# Supplementary Note: Sequential Substitutions in a Nanobody Modelled Against a DUF465 Domain-Containing Protein

Target, DUF465 domain-containing protein from Neiella: MSDSNHALTHDFPEFYNRIRSLHIEDSDFRQQNERYHALDRQINALEARGVPIDDQTFVDMKMERANLKDALYQRLIER

Parent sequence, a nanobody (VHH): QVQLQESGGGLVQAGGSLRLSCAGSGRTDALELTAWFRQAPGKEREFVSSILWEDGFAVYRDSVKGRFTIARDNAANAVYLQMNSLKPEDTAVYYCAALLIDSPDVYWGQGTQVTVSS

Computed backbone of the complex, before any changes:
Amino acid sequence: MSDSNHALTHDFPEFYNRIRSLHIEDSDFRQQNERYHALDRQINALEARGVPIDDQTFVDMKMERANLKDALYQRLIER
Amino acid sequence: QVQLQESGGGLVQAGGSLRLSCAGSGRTDALELTAWFRQAPGKEREFVSSILWEDGFAVYRDSVKGRFTIARDNAANAVYLQMNSLKPEDTAVYYCAALLIDSPDVYWGQGTQVTVSS
Repeated sequence: MSDSNHALTHDFPEFYNRIRSLHIEDSDFRQQNERYHALDRQINALEARGVPIDDQTFVDMKMERANLKDALYQRLIER
Repeated sequence: QVQLQESGGGLVQAGGSLRLSCAGSGRTDALELTAWFRQAPGKEREFVSSILWEDGFAVYRDSVKGRFTIARDNAANAVYLQMNSLKPEDTAVYYCAALLIDSPDVYWGQGTQVTVSS
């Protein structure tokens, strides 16, 4: 099954079923997961081509991605 | 291959607005991401904003957040940068750049001048 929001399931394959359930049932989780996926795609696309993006902007993007990942993980380990 | 043409630059007073356009031609069906950069005289080219073609998700440098908005038009194969509350510090040549899904290359436009007078 193709899943356009697979960055989180790649990071945490042991939570595959819980990620899918939360994505369907919880709008806050879904919004954060969608943002995490989109930000991850942008960072990876820009990095892969060596686009001349300034260091601070890249650091800020990567920090936001890490913060989203941490917040999503906390939701996965609840209960 | 994709070709990009910027337009919409000009002279504007501080506090004013401009809308830049980046029109794409060629392999526009493979567009993955379009970004805006700017370069002021004597400075290095810097990232301004980027947008994913698939879902319209946008990223901005901190200094333009809340003032600039990037958008894409899938039908026109174009990306726009709405620039509000312009400051003299925004004076630069603005370039668009495109990434294609199946290419390692970065495709650049020729640039459009934005001049913000105090």

Residues are numbered sequentially along each chain as shown, not by an antibody scheme. Every structure and every outcome here is computed; none has been tested at the bench.

The modelled site on the target is mostly helical, running from Glu34 to Arg49 and including Thr57, Asp60 and Met61, with a loop from Val51 to Asp54. It mixes small and greasy residues (Ala38, Ala45, Leu46, Val51, Pro52, Ile53) with basic ones (Arg35, Arg41, Arg49).

The binder meets it with all three CDRs and some framework. In CDR1, Glu32 forms a salt bridge with target Arg49, and Leu33 lies against Gln42 and Leu46. In CDR2, Leu52 contacts Ala38 and Gln42, Glu54 pairs with Arg41, and Phe57 covers Arg35 and Ala38. In CDR3, Leu99 contacts Ala45, Leu46 and Arg49, while the backbones of Leu100 and Ser103 hydrogen-bond to Arg49. Framework residues Phe37, Phe47 and Trp108 reach the loop, and Arg61 pairs with Asp54.

Each variant below is compared with the parent sequence, meaning the best design so far. A variant predicted to be better becomes the new parent; otherwise the parent is unchanged.

## 1. Phe57Leu

If the binder is given Phe57Leu, it will likely bind the target no differently. Position 57 is in CDR2. The parent's Phe57 packs against target Arg35 and Ala38, and its backbone hydrogen-bonds to Gln42. Leu57 keeps Ala38 and the backbone bond but gives up Arg35. Presumably a greasy side chain of either shape is enough here. The parent sequence stays.

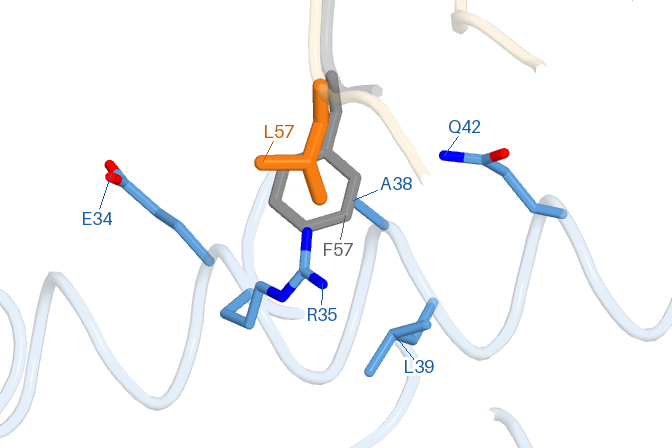
Close-up of Phe57Leu, old side chain gray and new one orange, with target residues Glu34, Arg35, Ala38, Leu39 and Gln42 in blue. The close-ups each come from a single predicted structure, whose polar contacts are dashed; the description keeps to bonds found in a majority of the models.

## 2. Leu33Ser

Variant Leu33Ser gives a predicted loss of affinity. Leu33, in CDR1, rests on target Gln42 and Leu46. With Ser33 the model no longer settles on a trustworthy binding arrangement, so no new contacts can be read. A likely reason is that serine, small and polar, cannot replace leucine's greasy contact with Leu46. The parent sequence stays.

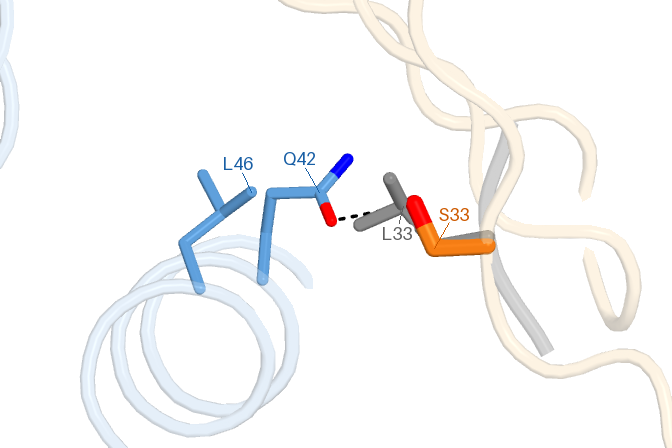
Close-up of Leu33Ser with target residues Gln42 and Leu46.

## 3. Ser103Gln

Make Ser103Gln in this binder, and predicted binding to the target stays put. Ser103 sits in CDR3 and touches the target through its backbone, which hydrogen-bonds to Arg49. Gln103 makes the same backbone bond. Since the side chain is not part of that contact, exchanging it plausibly matters little. The parent sequence stays.

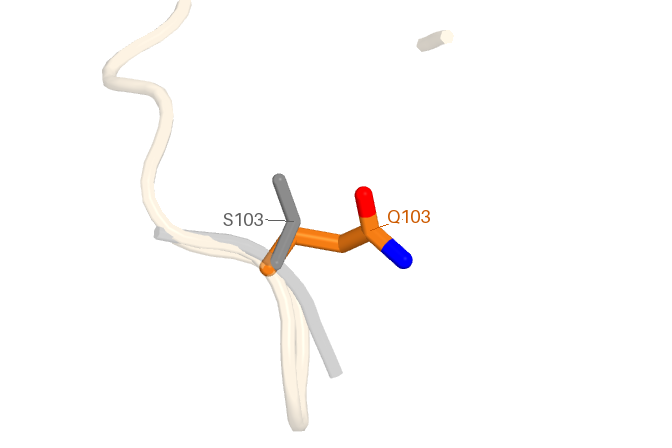
Close-up of Ser103Gln, where no target residue lies close enough to be drawn.

## 4. Glu32Ser + Leu33Tyr + Ser103Tyr

If the binder is given Glu32Ser + Leu33Tyr + Ser103Tyr, it will likely bind the target far worse. In the parent, Glu32 pairs with target Arg49, Leu33 packs against Gln42 and Leu46, and the Ser103 backbone bonds to Arg49. None of these survives in a pose that can be relied on. Losing the negative charge opposite Arg49 may contribute, but the three substitutions cannot be separated. The parent sequence stays.

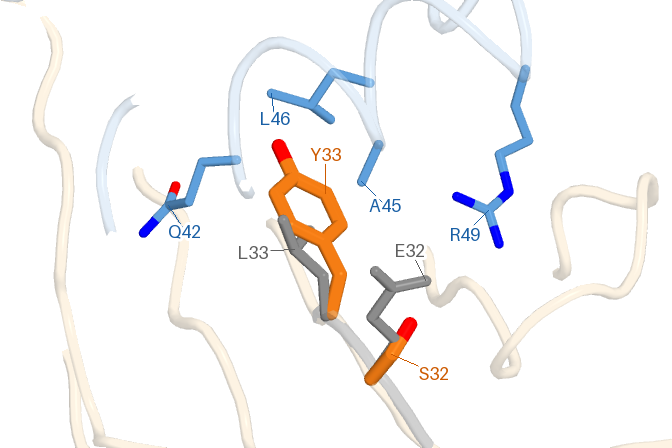
Close-up of Leu33Tyr and Glu32Ser, the variant laid onto the earlier design's pose, with target residues Gln42, Ala45, Leu46 and Arg49.

## 5. Leu52Arg

Variant Leu52Arg gives a large predicted loss of affinity. Leu52 is a CDR2 residue packed against target Ala38 and Gln42. Once it becomes arginine, the modelled interface is no longer credible. The new positive charge arrives in a neighborhood that already holds target Arg41, so repulsion is a reasonable inference. The parent sequence stays.

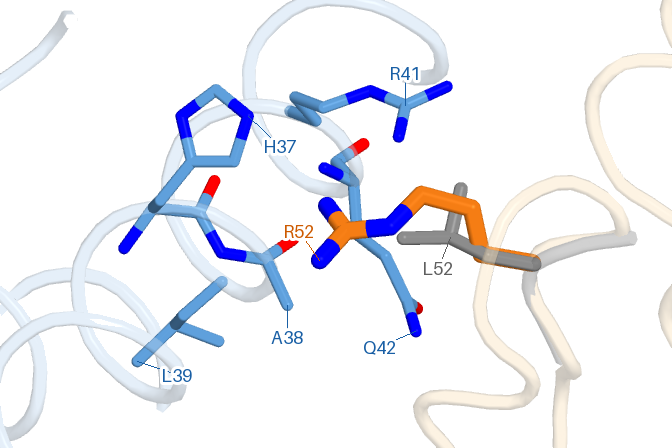
Close-up of Leu52Arg, the variant laid onto the earlier design's pose, with target residues His37, Ala38, Leu39, Arg41 and Gln42.

## 6. Leu99Ile

Make Leu99Ile in this binder, and predicted binding to the target is essentially unchanged. Position 99 lies in CDR3, where Leu99 packs against target Ala45, Leu46 and Arg49. Ile99 contacts the same three residues. The two side chains are similar in size and equally greasy, which probably explains the match. The parent sequence stays.

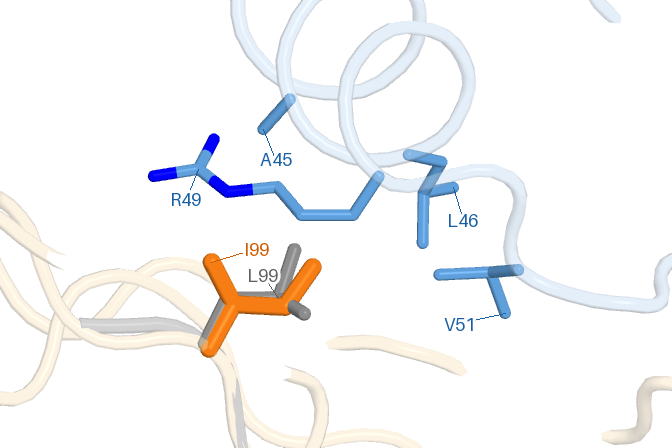
Close-up of Leu99Ile with target residues Ala45, Leu46, Arg49 and Val51.

## 7. Leu99Tyr

If the binder is given Leu99Tyr, it will likely bind the target better. Tyr99 keeps Arg49, trades Ala45 and Leu46 for Val51, and comes with shifts nearby: Phe37 moves from Val51 to Pro52, Phe47 gains Val51, Phe57 gains Leu39, and Trp108 leaves Pro52. An aromatic ring beside arginine is often favorable, which may be part of the reason. Tyr99 is carried forward in the new parent sequence.

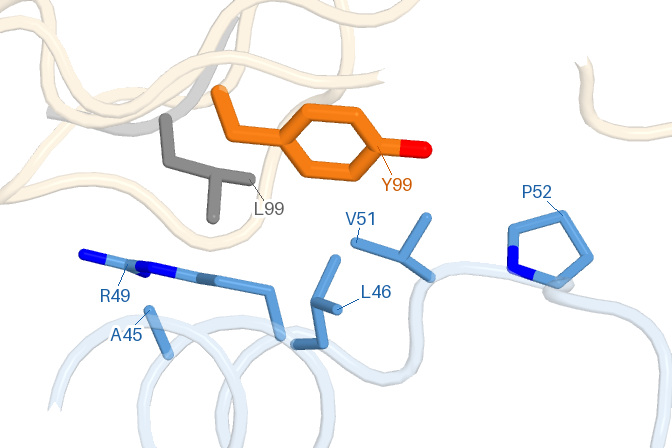
Close-up of Leu99Tyr with target residues Ala45, Leu46, Arg49, Val51 and Pro52.

## 8. Ala58Val

Variant Ala58Val gives a large predicted loss of affinity. Ala58, in CDR2, has only marginal contact with target Gln42, yet with Val58 the model finds no dependable pose. Valine is bulkier, and there may be no room for it, though so slight a starting contact does not itself account for so large a drop. The parent sequence, with Tyr99, stays.

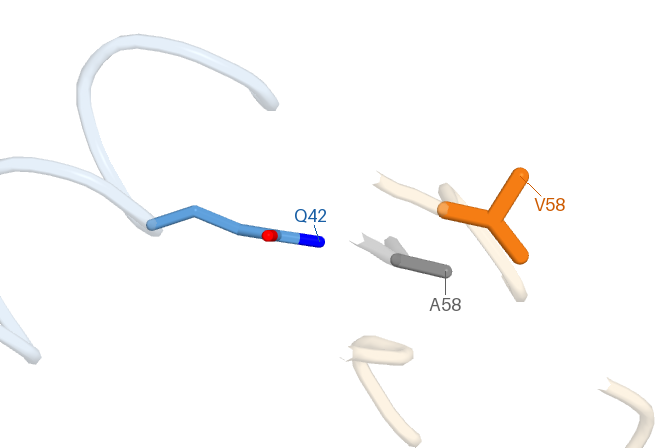
Close-up of Ala58Val with target residue Gln42.

## 9. Val59His + Tyr99Trp + Ile101Glu

Make Val59His + Tyr99Trp + Ile101Glu in this binder, and predicted binding to the target goes down sharply. The parent's Val59 (CDR2) packs against target Gln42 and Met61; in CDR3, Tyr99 covers Arg49 and Val51, and the Ile101 backbone bonds to Arg49. The variant yields no reliable pose. Polar histidine may suit Met61 poorly, but nothing here isolates any one substitution. The parent sequence stays.

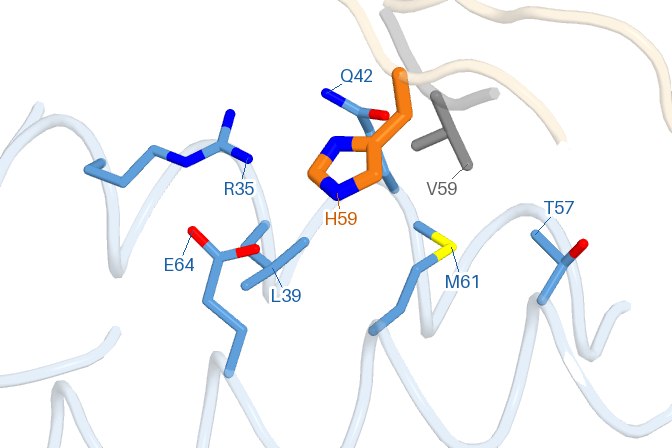
Close-up of Val59His with target residues Arg35, Leu39, Gln42, Thr57, Met61 and Glu64.

## 10. Leu52Phe

If the binder is given Leu52Phe, it will likely bind the target far worse. In the current parent, Leu52 packs against target Arg41 and Gln42. Phe52 is also greasy, but the model cannot place the variant with confidence. The contacts do not explain why the exchange costs so much. The parent sequence stays.

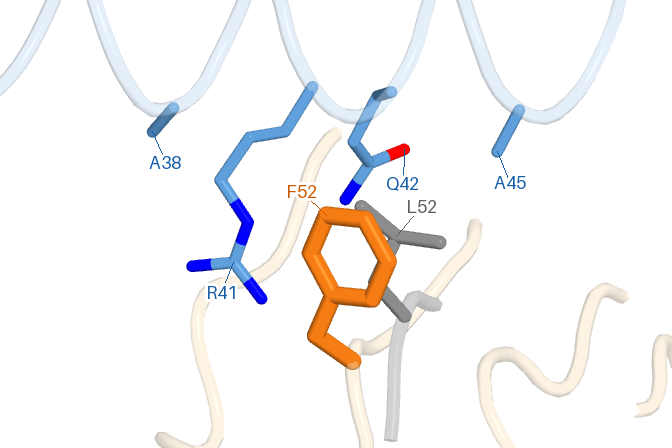
Close-up of Leu52Phe with target residues Ala38, Arg41, Gln42 and Ala45.

## 11. Leu52Arg + Glu54Tyr + Phe57Tyr

Variant Leu52Arg + Glu54Tyr + Phe57Tyr gives a large predicted loss of affinity. All three positions are in CDR2. The parent's Leu52 packs against target Arg41 and Gln42, Glu54 forms a salt bridge with Arg41, and Phe57 covers Arg35, Ala38, Leu39 and Gln42. No convincing interface remains. The set adds a positive charge near Arg41 and removes a negative one, a plausible handicap, but the shares of blame are unknown. The parent sequence stays.

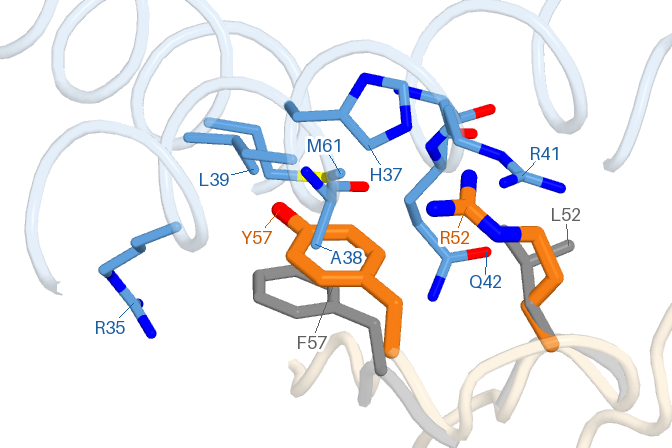
Close-up of Phe57Tyr and Leu52Arg, the variant laid onto the earlier design's pose, with target residues Arg35, His37, Ala38, Leu39, Arg41, Gln42 and Met61.

## 12. Asp55Leu + Tyr99Phe + Ile101Thr

Make Asp55Leu + Tyr99Phe + Ile101Thr in this binder, and predicted binding to the target goes up. In CDR2, Asp55 only grazes target Ala38 and Arg41, whereas Leu55 packs on Ala38. In CDR3, Phe99 keeps Arg49 and Val51 and adds Leu46, while position 101 loses its backbone bond to Arg49. Glu32 switches its salt bridge from Arg49 to Arg41. Extra greasy contact may outweigh the lost bond, but the substitutions are not separated. All three are carried forward in the new parent sequence.

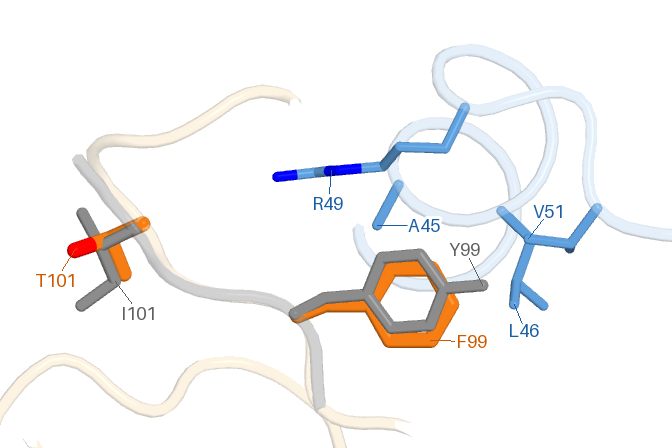
Close-up of Tyr99Phe and Ile101Thr, the old binder laid onto the new pose, with target residues Ala45, Leu46, Arg49 and Val51.

## 13. Phe57Leu

If the new parent is given Phe57Leu, it will likely bind the target no differently. Leu57 keeps everything Phe57 has: packing against target Arg35 and Ala38, and the backbone bond to Gln42. Nearby, the Ala58 backbone gains a bond to Arg35 while Leu55 loses Ala38. As in the earlier background, either greasy side chain seems to serve. The parent sequence stays.

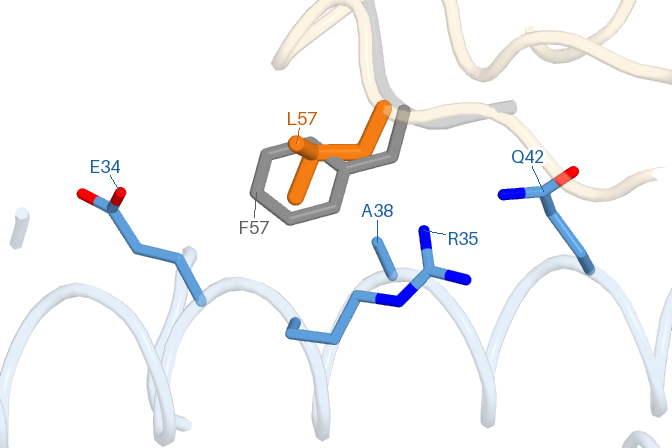
Close-up of Phe57Leu with target residues Glu34, Arg35, Ala38 and Gln42.

## 14. Phe99Leu

Variant Phe99Leu gives a predicted loss of affinity. Leu99 retains target Leu46, Arg49 and Val51 and even adds Ala45. Around it, Glu32 returns from Arg41 to Arg49, Trp108 gains Pro52, Arg45 loses Pro52 and Phe47 loses Leu46. With direct contacts so well preserved, the missing aromatic ring is the likeliest reason. The parent sequence stays.

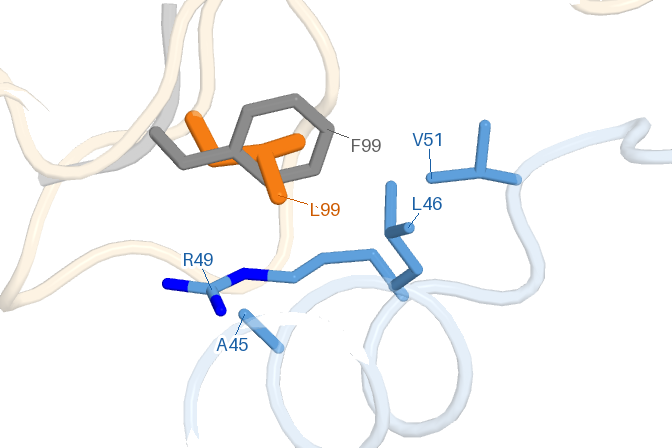
Close-up of Phe99Leu with target residues Ala45, Leu46, Arg49 and Val51.

## 15. Leu52Tyr

Make Leu52Tyr in this binder, and predicted binding to the target goes up. Leu52 packs against target Ala38, Arg41 and Gln42. Tyr52 keeps all three, adds packing on His37 and hydrogen-bonds to it. In exchange, Glu54 loses its salt bridge with Arg41 and Leu55 leaves Ala38. Tyrosine joins an aromatic ring to a polar hydroxyl, which plausibly suits this mixed patch. Tyr52 is carried forward in the new parent sequence.

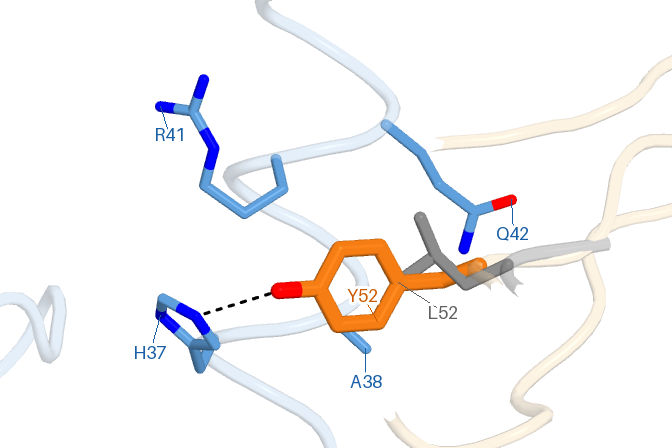
Close-up of Leu52Tyr with target residues His37, Ala38, Arg41 and Gln42.

## 16. Leu55Pro

If the binder is given Leu55Pro, it will likely bind the target worse. In the current parent, Leu55 packs against target Glu34. Pro55 hardly reaches that residue, and Leu33 in CDR1 loses Ala45. Proline's smaller, more rigid side chain probably offers less to pack with. The parent sequence stays.

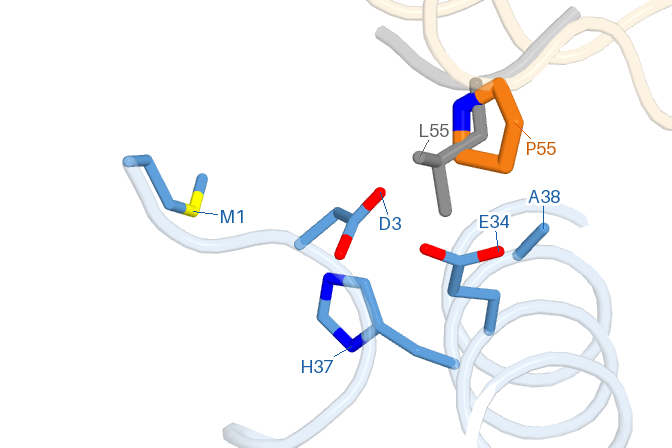
Close-up of Leu55Pro with target residues Met1, Asp3, Glu34, His37 and Ala38.

## 17. Phe99Gln

Variant Phe99Gln gives a large predicted loss of affinity. Phe99 packs against target Leu46, Arg49 and Val51; with Gln99 the model offers no pose worth trusting. Glutamine is polar and lacks a ring, so it is likely a poor partner for Leu46 and Val51. The parent sequence stays.

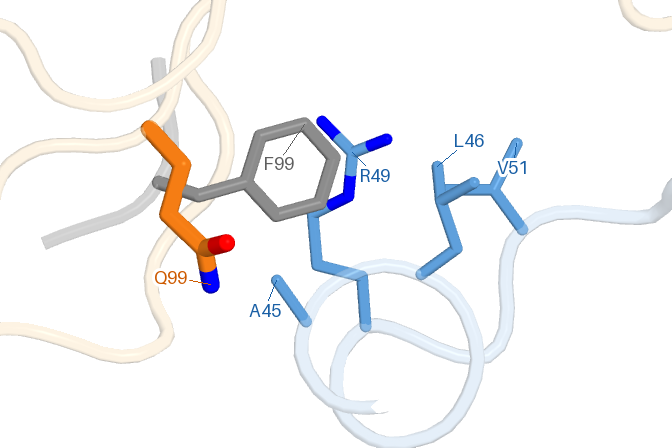
Close-up of Phe99Gln with target residues Ala45, Leu46, Arg49 and Val51.

## Final design

The best design overall is the parent after Leu52Tyr. It differs from the start by Leu52Tyr + Asp55Leu + Leu99Phe + Ile101Thr, and its predicted binding is far better than that of the starting sequence.

Final sequence: QVQLQESGGGLVQAGGSLRLSCAGSGRTDALELTAWFRQAPGKEREFVSSIYWELGFAVYRDSVKGRFTIARDNAANAVYLQMNSLKPEDTAVYYCAAFLTDSPDVYWGQGTQVTVSS

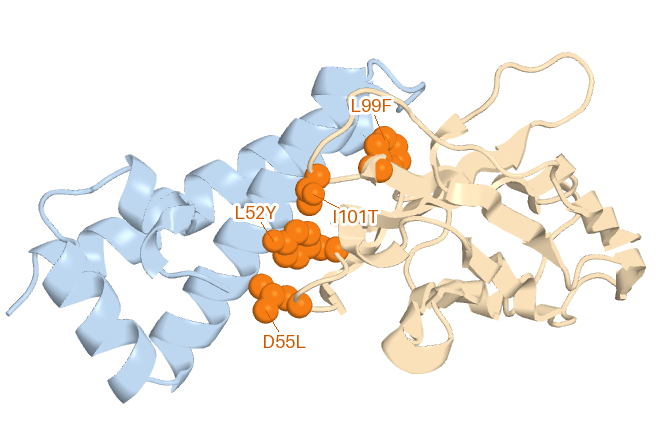
The whole final complex, target pale blue and binder pale orange, with the side chains that differ from the start shown as orange spheres.

## What this target wants from a binder

These lessons describe what the predictions favor; whether any of these designs really binds is unknown.

Position 99 in CDR3 is the clearest anchor. Facing target Leu46, Arg49 and Val51, it favors an aromatic side chain: tyrosine improves on leucine, and going from phenylalanine back to leucine costs affinity. Leucine and isoleucine are interchangeable, glutamine is strongly disfavored, and tryptophan appears only in a failed combination, so it remains unjudged.

Position 52 in CDR2 is the most selective. Tyrosine, which reaches target His37, is favored over leucine. Arginine is best avoided near Arg41. Phenylalanine also fares badly, though it was tried in an earlier background, so the tyrosine hydroxyl is only a possible explanation.

Position 57 needs a greasy side chain, with phenylalanine and leucine equally acceptable. Position 33 favors leucine over serine. Position 55 favors leucine over proline, while its advantage over aspartate rests on a combined variant. Position 58 is best left as alanine.

Elsewhere the evidence is thinner. Acidic Glu32 suits the target's arginines, pairing with Arg49 or Arg41, but its removal was tried only alongside other changes. Glu54 can lose its salt bridge without spoiling a better design. Position 103 tolerates glutamine because its contact comes from the backbone. At position 101, threonine is acceptable within a successful combination, even without the backbone bond. Binder Asp62 sits near target Asp60, a like-charge pairing that no variant tests.

Overall, the predictions favor aromatic and greasy side chains over the helical surface, acidic ones near its arginines, and no added positive charge around Arg41.